# Mutating a minibinder against YbeY

The target was the bacterial endoribonuclease YbeY.

Target sequence: MKTDSSILQLFNESDEKVPLSRSKAESILKIISDKEGVSFSLVELVFVSEQEIVRINKEHLNRYYVTDIISFRYDDEPGSKGNDEIEGTLFCCAPRIIEQSAEFKEPVEREFQRIFIHGLLHLIGYEDSSDKEKEAMTELENKYLALAEANK

Starting minibinder: MPEYEKFLRYVLNNADSITGPEELKEEVMKYSKHFPGWFVFRLSDIFEQLKNTDDPKKKKKLVRHLKNAIELYMKLYLQ

Predicted complex (target, then binder):
């Protein structure tokens, strides 16, 4: 019988309940893949504790120094937006995301979705180093959040 | 050098000529408490797929995935 490897592999290795279902995460992935004209072959989404995210960050990772999320793309082709088989791992700090949702007075589910969207955009090649890049990233995040809400 | 680290280096060094994926999967489980869960799952899944395919193109992709996983683990945990 067939065994399909899931493009999205989702793990909760934190002590928090993560309010992002596999179904919603897959919907977001499909929306972004379609709208950006890219294909993913592997997205590992790993929710971790604060201790683990600090440890990962301390190992001097030079890509995507976001304390709520750290992204690794395997192909080393930053900025590429081709229809390649994009592969990457996203480490997301679940307790930090919960804190951020409360701090910004946003629904916790929406903040988890936003951080996942943010990670996917980085895997595609979008950056947020400059003020203009941060503004563009925020606009894309808001766009994809709205599309994900409309689709479900 | 701990045995689980010797295991990872052996797999990495021999990835292009990997044989015995069922035995390698068992070895992953032997050391599983030393590895984060996502890594145990990813290695186990790769070895299971290697066991179940004869397609050279798919095997080459799985070997690349295997190297990527081990190199990421080493970068994050074994420096």
């Amino acid at each position: 019988m067939k065994t399909d490897s899931s493009i999205l592999q989702l793990f909760n290795e934190s002590d928090e309940k993560v309010p992002l279902s596999r179904s919603k995460a897959e919907s977001i992935l499909k929306i972004i893949s379609d709208k950006e004209g890219v294909s993913f072959s592997l997205v590992e989404l790993v929710f971790v504790s604060e201790q683990e995210i600090v440890r990962i960050n301390k190992e001097h990772l030079n890509r995507y120094y976001v304390t709520d999320i750290i992204s690794f793309r395997y192909d080393d082709e930053p900025g590429s937006k081709g229809n390649d088989e994009i592969e990457g791992t996203l480490f997301c700090c679940a307790p930090r995301i919960i804190e951020q949702s409360a701090e910004f007075k946003e629904p916790v589910e929406r903040e988890f979705q936003r951080i996942f969207i943010h990670g996917l955009l980085h895997l595609i090649g979008y950056e947020d180093s400059s003020d203009k890049e941060k503004e563009a990233m925020t606009e894309l995040e808001n766009k994809y959040l709205a599309l994900a809400e409309a689709n479900k | 050098m701990p045995e689980y680290e010797k295991f990872l280096r052996y797999v990495l060094n021999n990835a292009d000529s990997i044989t015995g994926p069922e035995e390698l999967k068992e070895e992953v489980m032997k050391y599983s408490k030393h590895f984060p869960g996502w890594f145990v799952f990813r290695l186990s899944d790769i070895f299971e797929q290697l066991k179940n395919t004869d397609d050279p193109k798919k095997k080459k992709k799985l070997v690349r995935h295997l190297k990527n996983a081990i190199e990421l683990y080493m970068k994050l945990y074994l420096q």

Every structure and outcome here is a computer prediction, and none was measured in an experiment.

## A69R and Q79N

The mutant carrying A69R and Q79N was a better predicted binder than the starting design. On the binder's fourth helix, A69 had made no lasting contact, whereas arginine lay against the target's Y74 and formed salt bridges with E44 and E87. The shorter C-terminal N79 gave up a hydrogen bond to the target's E59. Placing a positive charge between acidic side chains probably outweighed that loss, although the mutations were not separated. This became the working design.

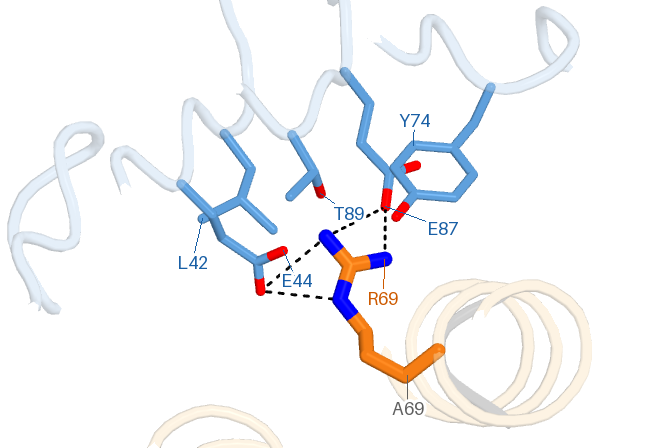
A69R near the target's E44, Y74 and E87, with the old side chain gray, the new one orange and target residues blue. These views use one predicted model apiece and draw its polar contacts as dashes; only those that persist from model to model count as bonds in the text.

## R42V and L78I

Adding R42V and L78I was computed to be favorable. Valine, on the third helix, kept contact with the target's F11 and E44 but surrendered the arginine's salt bridge to E44. Position 78 stayed off the interface. Meanwhile, the binder's D45 gained a hydrogen bond to the target's Q9, and R69 gained one to the backbone of the target's L42. A compact side chain may have let these neighbors settle while R69 still paired with E44. Both mutations joined the working design.

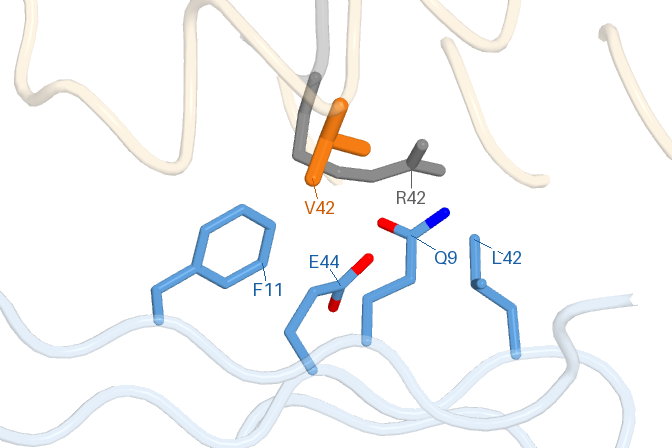
R42V beside the target's Q9, F11, L42 and E44.

## E48D and H65S

With E48D and H65S, predicted binding was essentially unchanged, and neither was kept. The binder's H65 had hydrogen-bonded to the target's S41 and rested against L42 and E87. Serine replaced all this with a hydrogen bond to E87, apparently a fair exchange. D48 only grazed the target's T3.

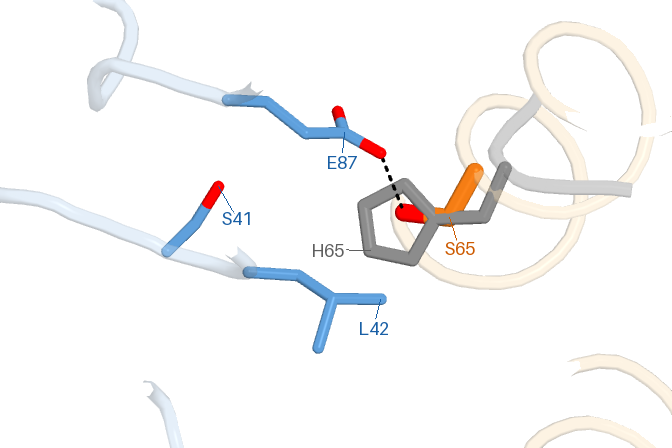
H65S with the target's S41, L42 and E87.

## R64V and L76F

The R64V and L76F mutant badly underperformed the working design in silico. The binder's R64 had formed a salt bridge with the target's E87 and hydrogen-bonded to the backbone of D75 and D76 in an acidic loop. Valine, short and uncharged, held none of this. At binder position 76, phenylalanine kept the target's I56 and F72 but traded F91 for E59, suggesting a poorer hydrophobic fit. Either change could have been costly.

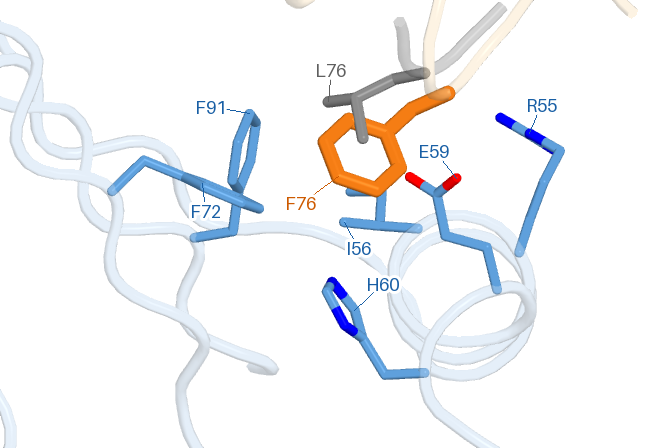
L76F among the target's I56, E59, F72 and F91.

## R64Q and L76K

Pairing R64Q with L76K gave a far poorer predicted binder, which could not be placed reliably on the target. Glutamine lacked the charge that had suited the target's E87 and acidic loop, while lysine brought a charge to where leucine had met I56, F72 and F91. Both were plausible liabilities.

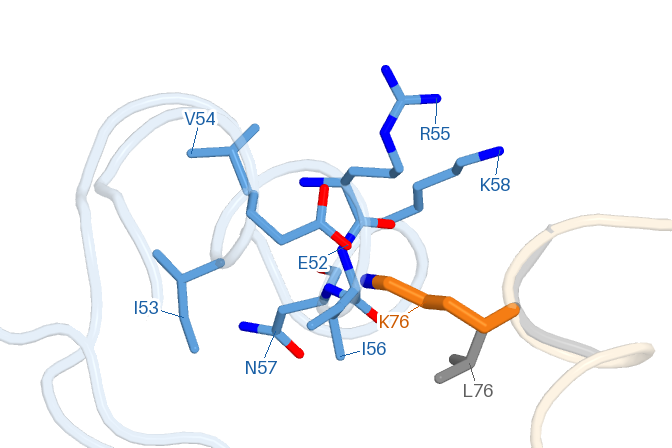
L76K near the target's R55 and I56, with the mutant laid onto the earlier design's pose.

## V42H and N68Y

V42H with N68Y was computed to be strongly unfavorable, and the binding mode became uncertain. The binder's V42 had fitted against the target's F11 and E44, while N68 had touched Y74 and hydrogen-bonded to E87. Rings at these positions may have been too bulky, but there were no dependable new contacts to confirm it.

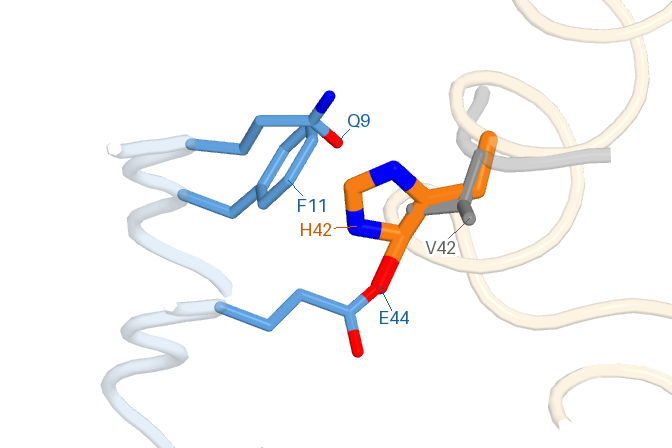
V42H beside the target's Q9, F11 and E44.

## R64D and N68Q

Predicted binding fell steeply with R64D and N68Q. Aspartate lost the arginine's hold on the target's acidic loop and E87, and brought a negative charge to an already negative region. Q68 stayed against the target's Y74 but moved its hydrogen bond from E87 to the D75 backbone. The charge reversal seemed the likelier cause, though it was not tested alone.

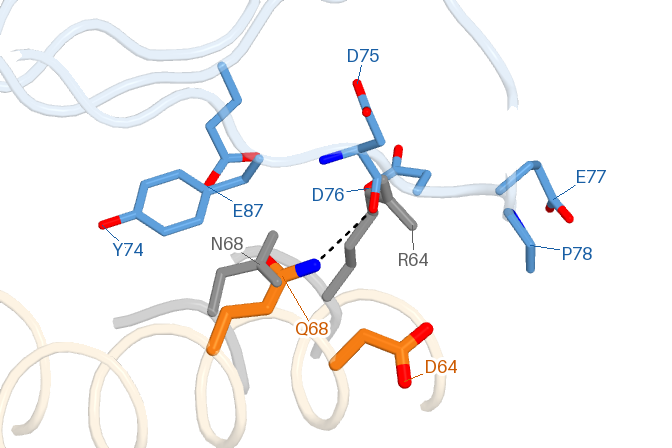
R64D and N68Q with the target's Y74, D75, D76, E77 and E87.

## V42I and L72S

The mutant combining V42I and L72S underperformed by a wide margin in silico and had no trustworthy docked arrangement. The binder's L72 had nestled among the target's F72, Y74, T89 and F91, a largely aromatic patch that a small, polar serine would cover poorly. That looked more disruptive than the extra carbon of isoleucine beside the target's F11.

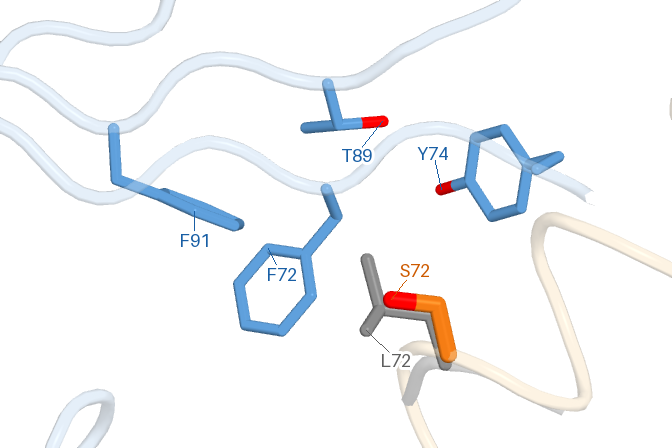
L72S facing the target's F72, Y74, T89 and F91, with the mutant laid onto the earlier design's pose.

## W38Y and F41H

W38Y and F41H together made a much poorer predicted binder. Tyrosine kept the tryptophan's contacts with the target's F11, E13, V46 and F91, and histidine still touched F11. Farther away, the binder's R64 and R69 lost backbone hydrogen bonds to the target's D75 and L42, respectively. Smaller, more polar rings may have buried less greasy surface, but the local contacts did not explain so large a drop.

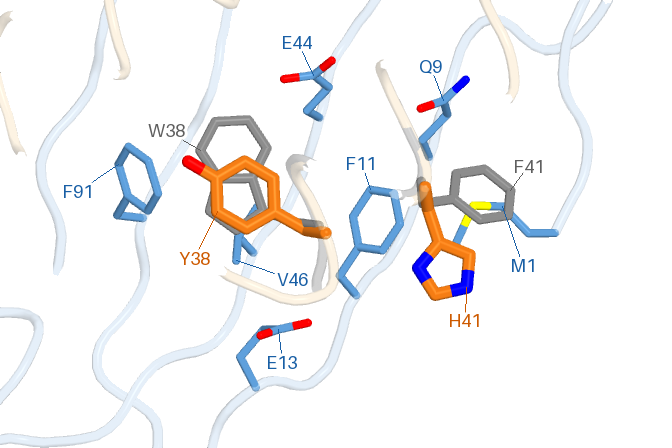
W38Y and F41H against the target's F11, E13, V46 and F91.

## G37T and K60R

Introducing G37T and K60R was computed to be roughly neutral, so the working design stood. Binder position 37 hydrogen-bonded to the target's E13 through the backbone, and threonine preserved that bond. R60 only brushed the target's E77, where lysine had formed a salt bridge, suggesting that this pairing contributed little.

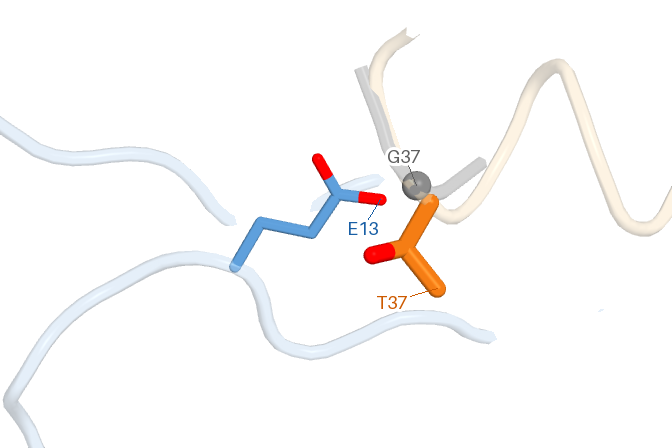
G37T next to the target's E13.

## G37Y and V42Y

The double tyrosine mutant, G37Y and V42Y, fared much worse in silico. Y37 kept the backbone bond to the target's E13 and added contact with F11. Y42, however, left the valine's place against F11 and E44 for the target's L42, and the binder's D45 lost its bond to Q9. The large ring at 42 probably fitted poorly, though Y37 may have contributed.

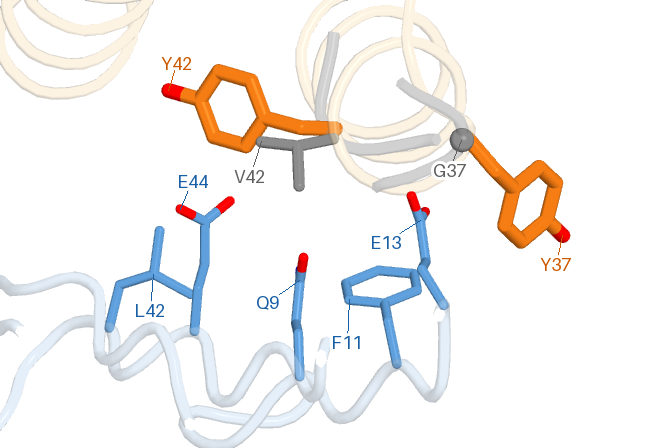
G37Y and V42Y with the target's Q9, F11, E13, L42 and E44.

## D45N and N68D

D45N combined with N68D proved highly unfavorable in the prediction. N45 abandoned the target's Q9 for the backbone of D4, near the N-terminus. D68 remained against the target's Y74, but the hydrogen bond to E87 gave way to a close approach of like charges. The binder's R69 also lost its grip on the target's L42, so the damage may have spread beyond the mutated sites.

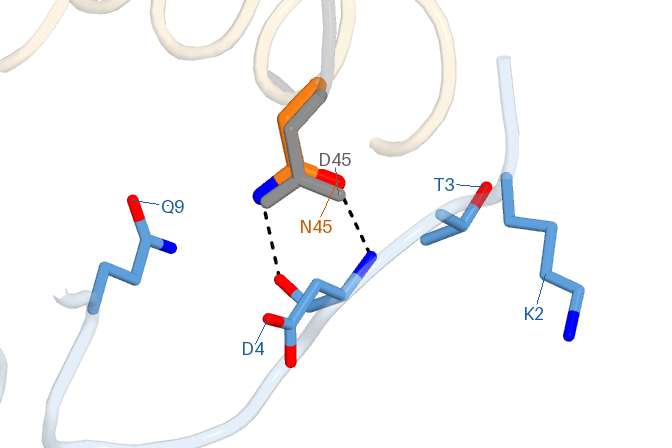
D45N near the target's T3, D4 and Q9.

## R69L and L72M

A far weaker predicted binder resulted from R69L and L72M. Methionine reached the same target residues as leucine had: F72, Y74, T89 and F91. L69, by contrast, hardly reached E44 or Y74, and lost the salt bridges to E44 and E87 along with the backbone bond to the target's L42. The contacts pointed mainly to the missing arginine.

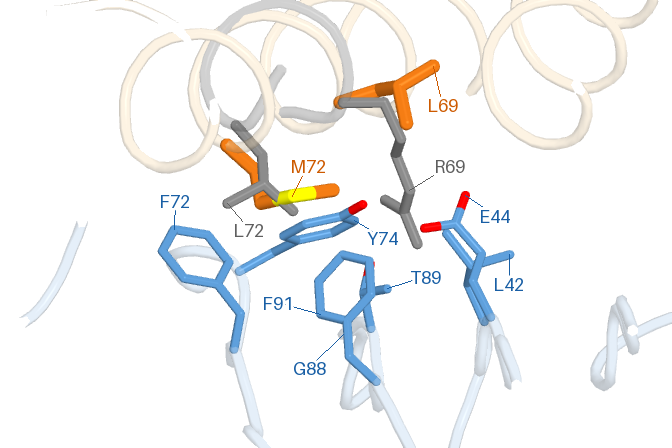
R69L and L72M with the target's L42, E44, F72, Y74, T89 and F91.

## F41Y and H65R

The F41Y and H65R mutant performed about as well as the working design in silico and was not adopted. Tyrosine kept the target's F11 and also reached Q9. R65 exchanged the hydrogen bond to the target's S41 for a salt bridge with E87, while the binder's N68 lost its own bond to E87. With R64 and R69 already engaging that glutamate, another arginine perhaps had little to add.

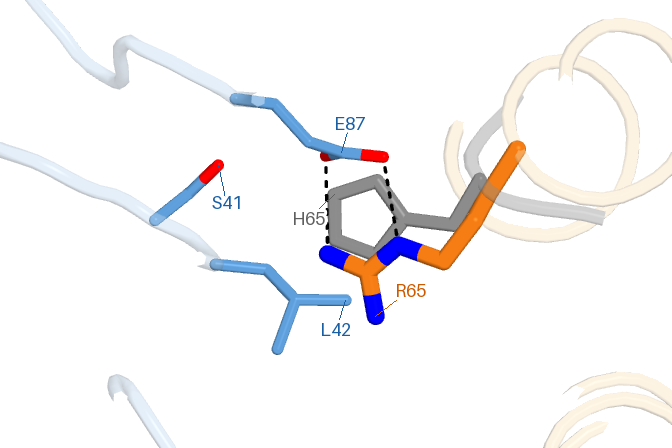
H65R beside the target's S41, L42 and E87.

## R69A and M74L

Reverting to alanine with R69A, alongside M74L, was computed to be very unfavorable. A69 only skimmed the target's Y74, leaving behind the arginine's interactions with L42, E44 and E87. Binder position 74 had no persistent target contact as either residue, making this the clearest evidence for R69, although an effect of M74L on the binder's fold could not be excluded.

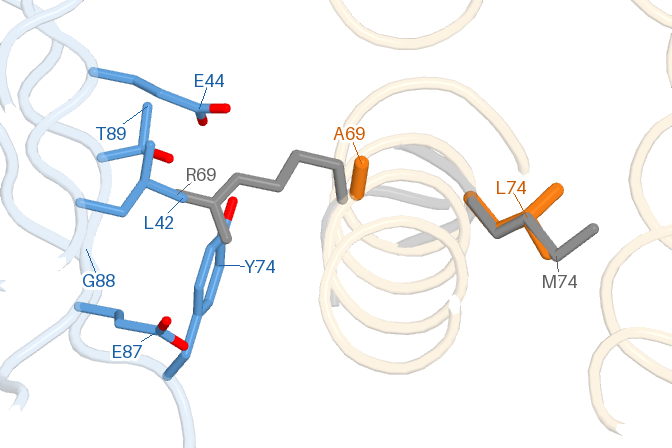
R69A and M74L, with the target's L42, E44, Y74 and E87.

## H65S and N68D

Combining H65S and N68D left predicted binding about level, and the working design was retained. D68 again touched the target's Y74 and sat close to the like-charged E87, but the binder's S65 hydrogen-bonded to E87 and K61 gained a salt bridge with it. Either these interactions offset the repulsion, or D45N had been the main problem in the earlier N68D mutant.

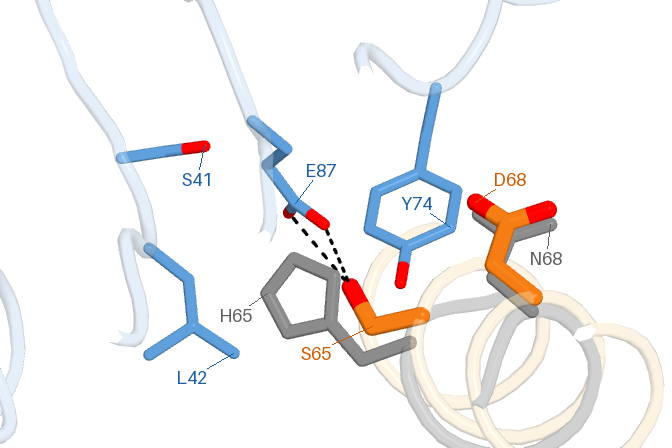
H65S and N68D with the target's S41, L42, Y74 and E87.

## F41V and L72D

F41V with L72D yielded a drastically poorer predicted binder, for which no convincing complex emerged. Valine removed the ring that had rested on the target's F11, and aspartate presented a charge to the patch around the target's F72 and F91. Burying a carboxylate there would be expected to be expensive, in keeping with the L72S mutant.

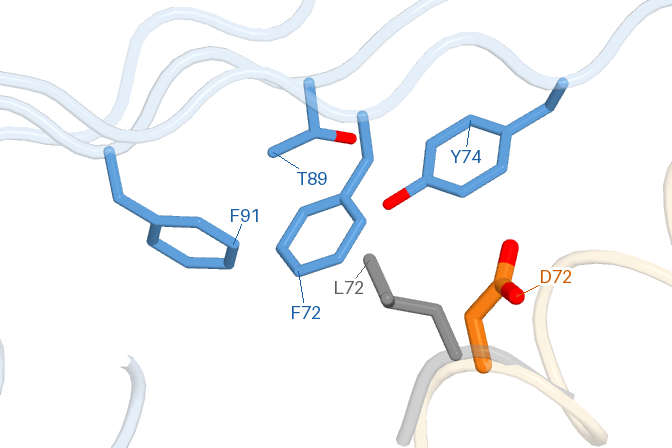
L72D facing the target's F72, Y74, T89 and F91.

## F41W and V42I

The F41W and V42I mutant underperformed in silico. Tryptophan still met the target's F11, and isoleucine still met F11 and E44, so the contacts offered no clear explanation; crowding by the larger side chains was one possibility. Because V42I was compatible with a defined complex here, L72S looked more responsible for the earlier collapse.

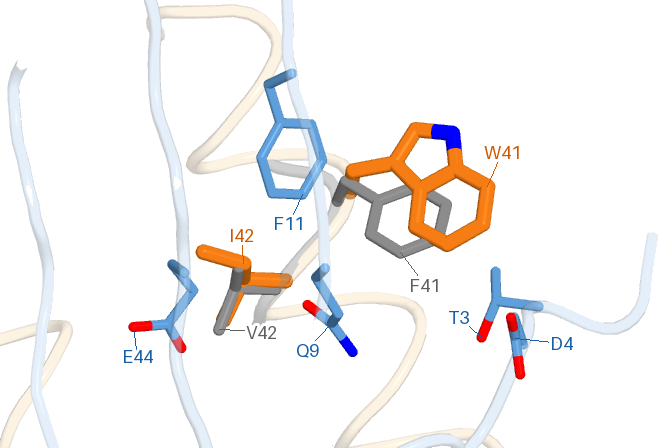
F41W and V42I against the target's Q9, F11 and E44.

## R69Y and L76F

Predicted binding deteriorated sharply with R69Y and L76F, and the binder's position could not be assigned with confidence. Tyrosine could not supply the arginine's salt bridges to the target's E44 and E87. Phenylalanine may also have been too large for the leucine's place among the target's I56, F72 and F91, although it was never tried alone.

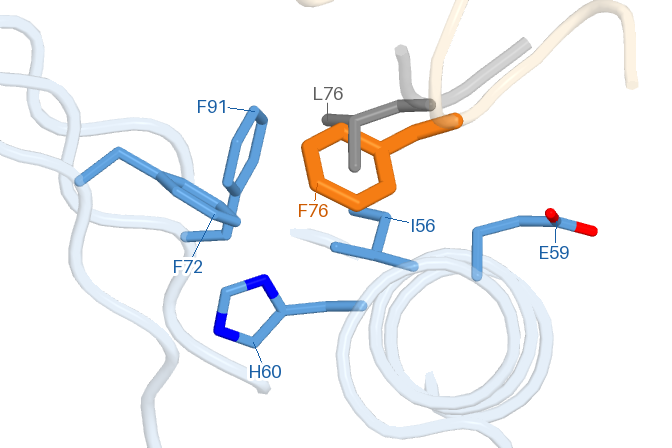
L76F near the target's I56, E59, F72 and F91.

## The final design

The best design carried R42V, A69R, L78I and Q79N. It was a far better predicted binder than the starting design, and its interface was modelled with confidence.

Final sequence: MPEYEKFLRYVLNNADSITGPEELKEEVMKYSKHFPGWFVFVLSDIFEQLKNTDDPKKKKKLVRHLKNRIELYMKLYIN

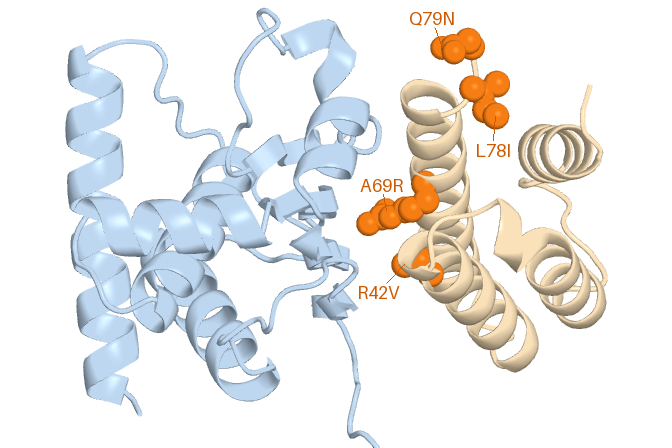
The whole final complex, with the target pale blue, the binder pale orange and side chains that differ from the start as orange spheres.

## What YbeY wants from a binder

The predictions favored hydrophobic coverage of the target's exposed strands, flanked by well-placed positive charge. Since mutations came in pairs, the individual preferences remained inferences.

On the binder's fourth helix, R69 had the strongest support, spanning the target's E44 and E87, while R64 tied E87 to the acidic loop. Every mutant that replaced either arginine was much poorer in silico. Leucines at binder positions 72 and 76 suited the hydrophobic surface around the target's F72 and F91. Beside them, the binder's Y77 hydrogen-bonded to the target's E52, but was never varied.

On the third helix, the predictions favored tryptophan at 38, phenylalanine or tyrosine at 41 and a compact valine at 42, all gathered around the target's F11, with D45 bonding to Q9. There was more freedom elsewhere in the binder: threonine was tolerated at 37, arginine at 60, and serine or arginine at 65. Position 68 accepted aspartate alongside S65, but asparagine was the safer choice.

The changes to avoid, by these predictions, were removing or reversing the charge at 64 or 69, putting polar or charged side chains at 72 or 76, and introducing rings at 42, 68 or 76.